Interface mutations in a minibinder against a Devosia DUF3572 protein

The starting design is a 67-residue minibinder that lays two helices against a largely helical surface of the DUF3572 domain-containing protein from Devosia sp. All structures and binding effects described here are computed, not measured.

Target sequence: MQEKPFSSPDNAHQLHQGKILSEAGLGFLLNDPEELLRFMDISGYNPDSLRQALTSPELELAILSYFANNEPALLAMCANSGIKPSRFMSFVQNQGAGI

Starting design: MTEREQEKVFLRKRIKNLKKSAKDLNALMTKWGADGRDKGIVDFGFFVVDLSNIFIGRLEKRLHELE

A model of the two together, with the target as the first chain:
């Protein structure tokens, strides 16, 4: 039986959810090189910087922002990953991220 | 099914799909490279393979931590 401490579980839960969603996004981009190129062009990542940033919090935010601002890509990624688009958007909006 | 078991199922599926995609891309880029096709496209393809393999390794580590 798990118990949630007053503030710690909420922060850990949010970080874990962000990781899950960004991993789904990254997996989609790696399986679709044209979409990956678009992401890199928009985000400013190049091959060296993307490799170096892999799994960083900054890359997670960039991936979440990309899909939040590109509905066709979001819908495709969510269908591929079994994620509801509304769950994705609710998470991004609740993070209050200055995306 | 518990959230832990659900995450393990999700990770196995993601790893399997990425391994297949990376293998297929690597084979295609190897063939294009041997044929002297556009080096820029081939180099980008191998970059995607390399990045995919790194990501797979991190997913496999997390899967092991859950087992």

Helix 2 of the binder supplies most of the interface. Its F44, F47, V48, L51, I54 and F55 cover a mostly nonpolar patch that includes target L26, L30, L36, L37, M40, L50 and L54. Binder D50 and R62 form salt bridges with target R51 and E23, respectively. From helix 1, L18 rests against target L30, while E7 and S21 hydrogen-bond to target H16 and N31. Each mutant is made from and compared with the working design, the best variant up to that point. Residues belong to the binder unless labelled as the target's.

S21G+G33K changes two helix 1 residues: S21 hydrogen-bonds to target N31, and G33 has no stable contact. The modelled interface improves, and both mutations enter the working design. G21 only grazes target N31 and K33 finds no steady partner, so the contacts do not explain the gain.

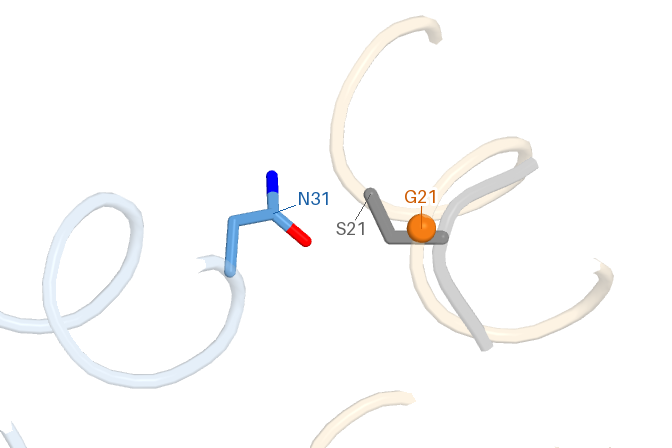
S21G beside target N31, with the old side chain in gray, the new residue in orange and the target in blue. Here and below, any dashes link polar atoms that lie close in one sampled model; a bond that most other predictions lack is treated as absent in the text.

L25A+L51P replaces L25, which just reaches target P33, and L51, which sits among target L30, L50, R51 and L54. The pair is computed to be strongly unfavorable, and no reliable binding pose emerges. Proline probably both empties a nonpolar pocket and distorts helix 2, although L25A may contribute.

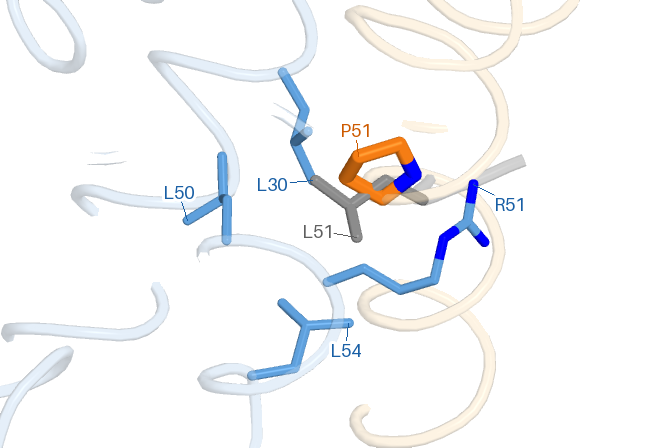
L51P laid onto the earlier design's pose, with target L30, L50, R51 and L54.

In L11F+R58M, the original leucine brushes target E23, while the arginine lies against target T55 and hydrogen-bonds to the backbone of target L54. The computed effect is about neutral, and the working design stays as it is. F11 meets target I20, M58 contacts target L54 and T55, and R14 gains a hydrogen bond to target S81. These gains may simply offset the lost backbone bond.

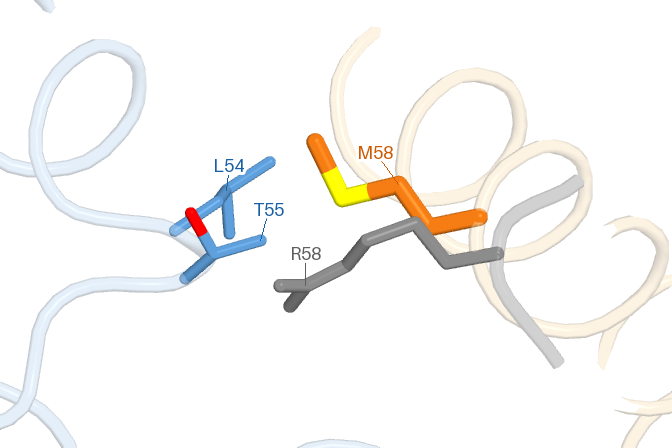
R58M next to target L54 and T55.

F47Q+I54M alters F47, which covers target P47, L50 and R51, and I54, which contacts target L54. The modelled interface is essentially as good as before, and neither mutation is kept. Q47 retains only target P47, M54 reaches target R51 as well as L54, and F44 trades target L36 for P47. The methionine may compensate for the missing ring, or the ring may matter little.

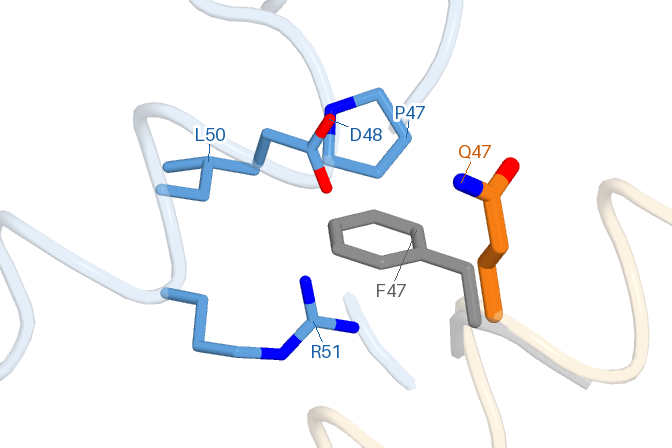
F47Q with target P47, D48, L50 and R51.

E7F+L51K removes a glutamate that hydrogen-bonds to target H16 and touches target I20, together with the leucine seated between target L30 and L54. Here the modelled interface deteriorates sharply, and the binder cannot be placed with confidence. Burying a lysine charge among leucines is a likely cost, possibly compounded by the loss of the E7 hydrogen bond.

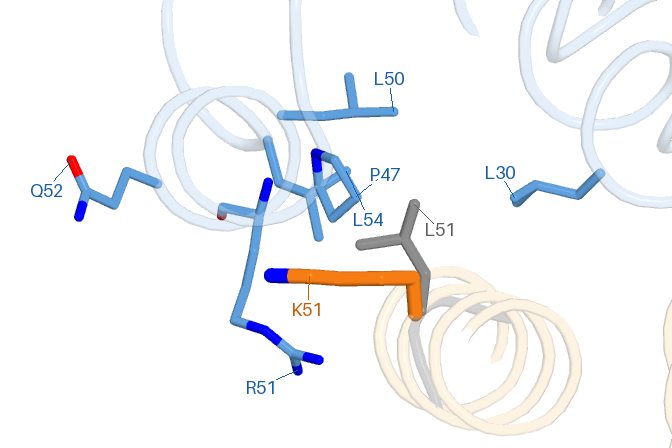
L51K laid onto the earlier design's pose, with target L30, P47, L50, R51, Q52 and L54.

V48I+L59I acts on two helix 2 residues, V48 against target L30 and L59 against target E23. It is computed to make little difference and is not carried forward. I48 extends to target P33 and L36, while I59 loses steady contact. Elsewhere, F10 meets target I20 and R14 forms a salt bridge with target E23, so added contacts need not mean better predicted binding.

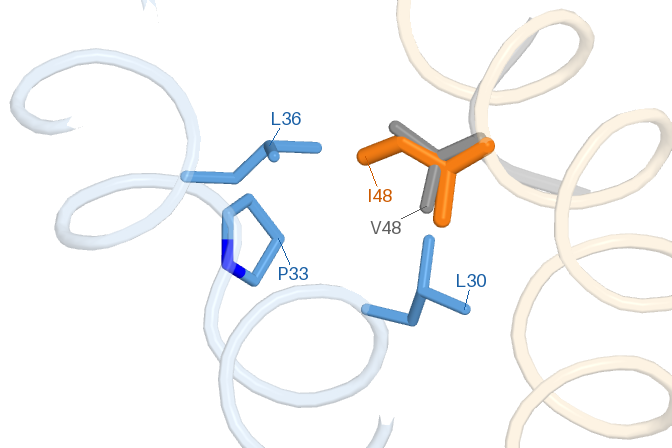
V48I with target L30, P33 and L36.

L51W+L59Y puts aromatic rings in place of the leucine beside target L30, L50 and L54 and the leucine on target E23. The result is computed to be highly unfavorable, with no dependable pose. Tryptophan is hydrophobic but plausibly too large for the space L51 fills, though the effect of Y59 cannot be separated.

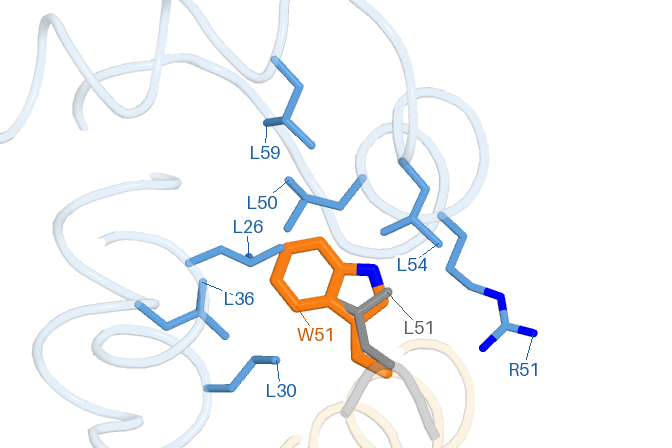
L51W among target L26, L30, L36, L50, R51, L54 and L59.

F47L+L51Y changes two residues a helical turn apart, both in contact with target L50 and R51. The modelled interface deteriorates greatly. The binder shifts, leaving Y51 without a steady partner and L47 only skimming target P47, and the salt bridge from R62 to target E23 breaks. The shift suggests that the pocket cannot accommodate a bulky ring at position 51.

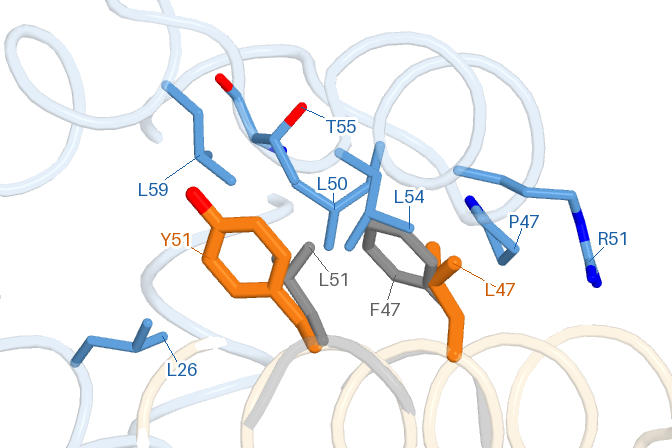
F47L+L51Y, with the old binder laid onto the new pose, near target L26, P47, L50, R51, L54, T55 and L59.

F44M+L66Y exchanges the ring lying across target L36, L37 and M40, along with a leucine near the C terminus that has no stable contact. This mutant is computed to be unfavorable. M44 keeps target L37 and reaches target P47 but gives up the other two partners, while Y66 scarcely meets target H16. A flexible methionine probably covers this patch less well than a flat ring.

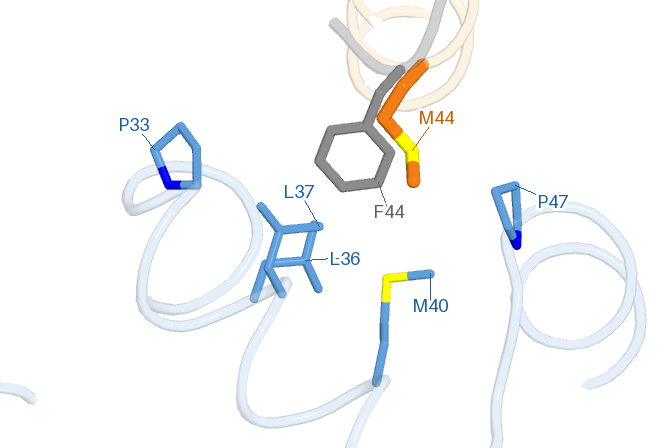
F44M with target P33, L36, L37, M40 and P47.

V49Y+F55Y introduces tyrosines at V49, which makes no lasting contact, and at F55, which lies against target E23, L26 and L30. The modelled interface deteriorates. Y49 remains unengaged, and Y55 keeps the two leucines but loses target E23. The added hydroxyl may fit poorly there, although an effect of Y49 on the binder itself is also possible.

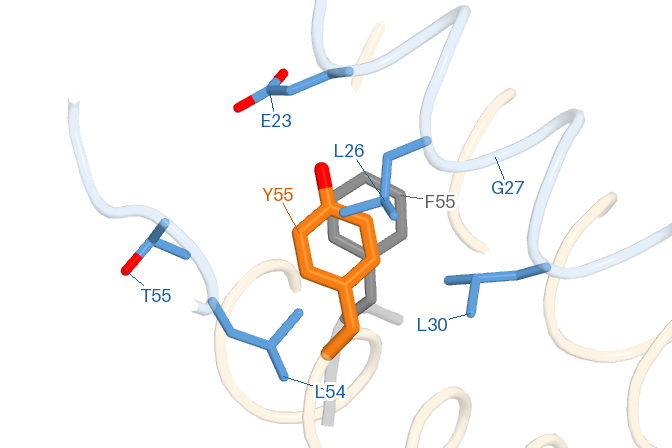
F55Y with target E23, L26, G27, L30, L54 and T55.

L11I+S52M concerns two marginal contacts, L11 with target E23 and S52 with target L30. The combination is computed to be unfavorable. I11 has no steady partner, whereas M52 now lies against target L30 and N31. These contacts offer no clear reason for the decline.

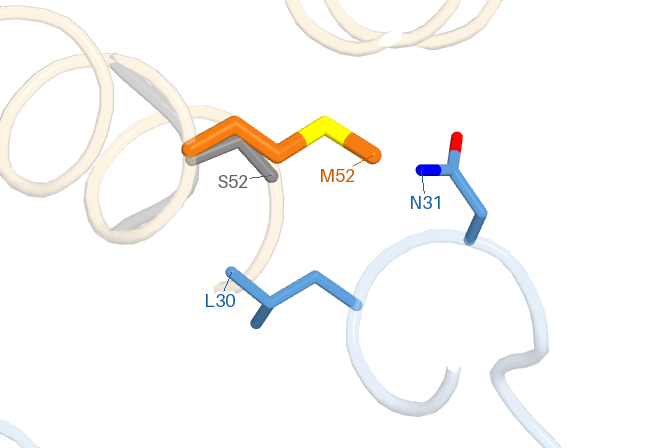
S52M beside target L30 and N31.

G21S+F47W restores serine where glycine grazes target N31 and enlarges the ring over target P47, L50 and R51. A large deterioration of the modelled interface follows. S21 regains its hydrogen bond, and W47 picks up target L36 and M40 while leaving target R51. The indole may crowd the site, and the serine may undo the earlier gain, but the two effects are not separated.

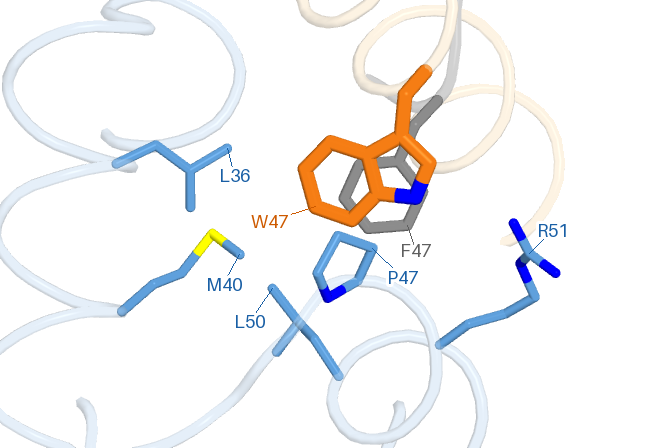
F47W with target L36, M40, P47, L50 and R51.

D50K+R62V changes the partners of target R51 and E23, with R62 also lying close to the like-charged target K19. It is computed to be strongly unfavorable. Neither new residue holds a contact, and F47 loses target L50 and R51. The loss of both salt bridges is the likely cause, perhaps worsened by repulsion between K50 and target R51.

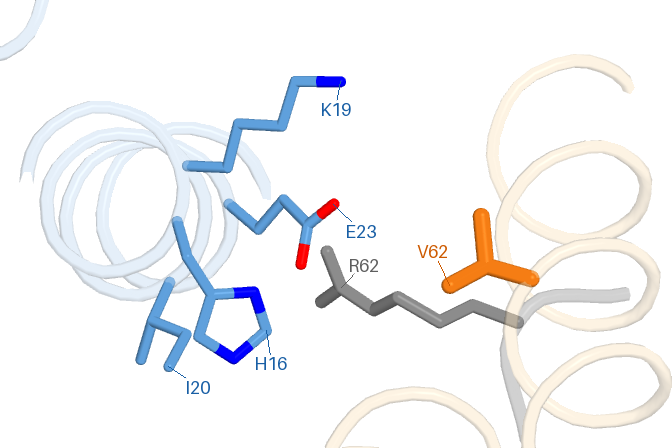
R62V with target H16, K19, I20 and E23.

L18A+F44L substitutes L18, which rests on target G27 and L30, and F44, which spans target L36, L37 and M40. The modelled interface deteriorates severely. A18 no longer reaches the target, and L44 holds only target L37. Both smaller side chains presumably leave nonpolar surface uncovered.

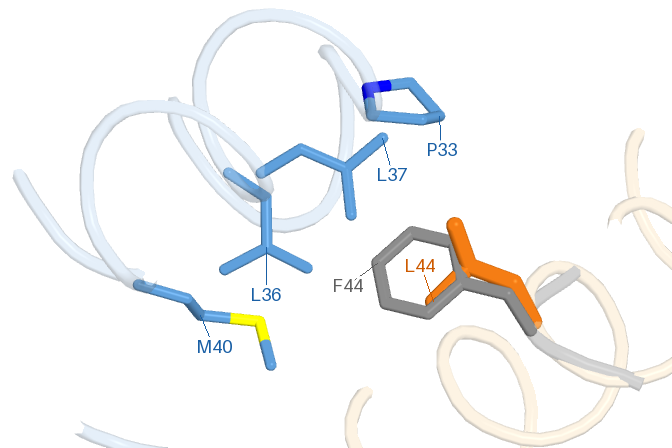
F44L with target P33, L36, L37 and M40.

N17S+R58L replaces N17, which has a backbone hydrogen bond with target N31, and R58, which touches target T55 and bonds to the backbone of target L54. The pair is computed to be favorable and joins the working design. S17 keeps the backbone bond and adds a further hydrogen bond to target N31, while L58 only brushes target T55. R14 also gains contact with target G27 and a hydrogen bond to target S81. Better seating of helix 1 may account for the gain, but neither mutation is tested alone.

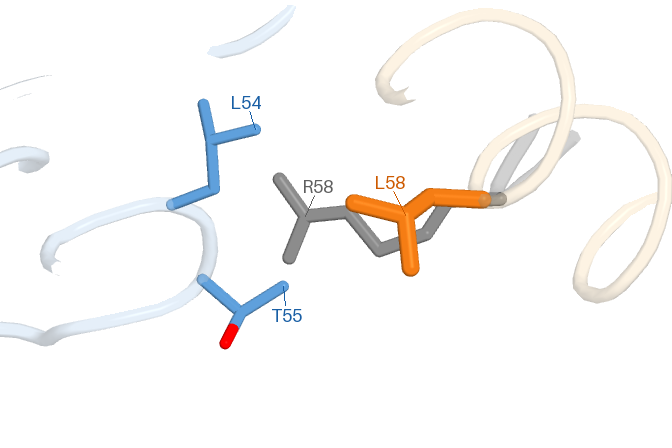
R58L next to target L54 and T55.

L51D+L58W mutates the leucine enclosed by target L30, L50, R51 and L54 and the newly installed leucine near target T55. The modelled interface deteriorates steeply, leaving no trustworthy pose. Although target R51 is nearby, the cost of burying a short, charged aspartate probably outweighs any attraction. The part played by W58 is unknown.

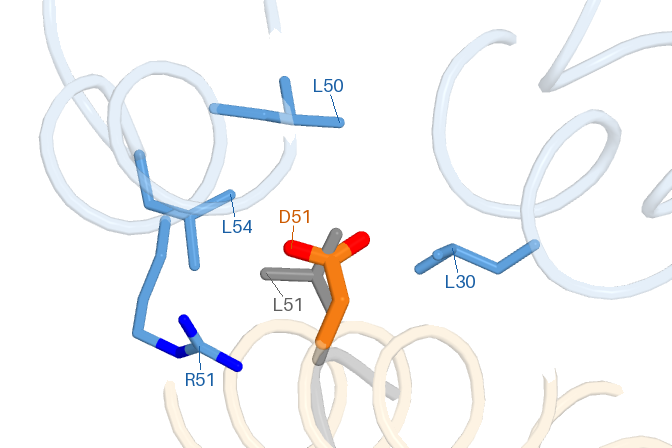
L51D laid onto the earlier design's pose, with target L30, L50, R51 and L54.

F10Q+R14L changes F10, which contacts target A24, and R14, which lies on target G27 and hydrogen-bonds to target S81. The modelled interface improves, and both mutations are kept. Q10 lightly touches target I20, L14 settles against target E23, and E7 adds close contact with target H16. Meanwhile, S17 loses its backbone bond to target N31 and F47 loses target L50. Leucine may fit this helical surface more easily than a long, flexible arginine, but the mixed contact changes do not settle the cause.

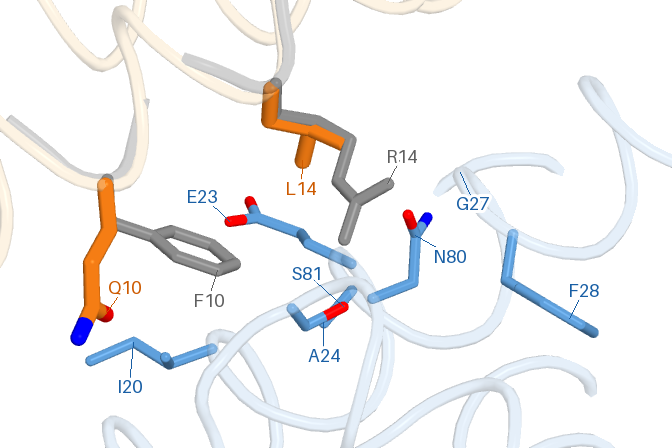
F10Q+R14L with target I20, E23, A24, G27, F28, N80 and S81.

The best design of the series carries F10Q+R14L+N17S+S21G+G33K+R58L. It is computed to be far more favorable than the starting design, and its interface is predicted with confidence.

Final design: MTEREQEKVQLRKLIKSLKKGAKDLNALMTKWKADGRDKGIVDFGFFVVDLSNIFIGLLEKRLHELE

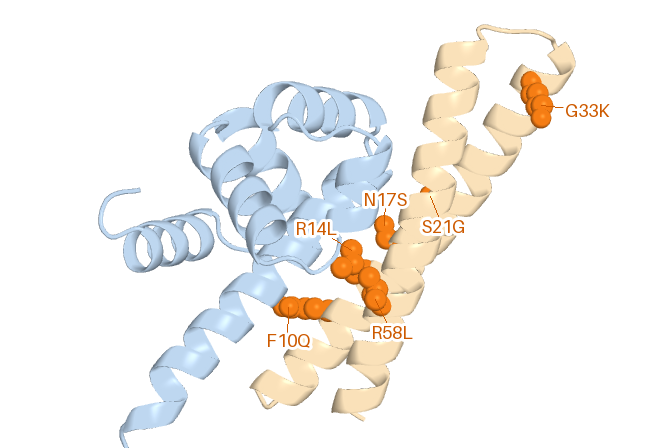
The final complex, with the target in pale blue, the binder in pale orange and side chains that differ from the start as orange spheres.

Against this target, the predictions favor a nonpolar helix 2 face of closely matched size, though the paired mutations make each single-position preference an inference. Leucine suits position 51, among target L30, L50, R51 and L54, and every mutant with proline, a charge or a large ring there fares far worse. Phenylalanine is preferred at 44, over target L36, L37 and M40, and at 55, over target L26 and L30. L18 and a valine or isoleucine at 48 complete the cover of target L30. Position 47 tolerates glutamine alongside I54M, whereas the mutants with leucine or tryptophan there fare poorly.

Around this core, the predictions favor retaining an acid at 50 and arginine at 62, opposite in charge to target R51 and E23, although only the latter salt bridge appears in the final model. They also favor hydrogen bonds from E7 to target H16 and from S17 to target N31, with glycine at 21 and leucines at 14 and 58. The changes to avoid are shrinking the side chains at 18 and 44, charging or crowding position 51, and removing both charged partners at once.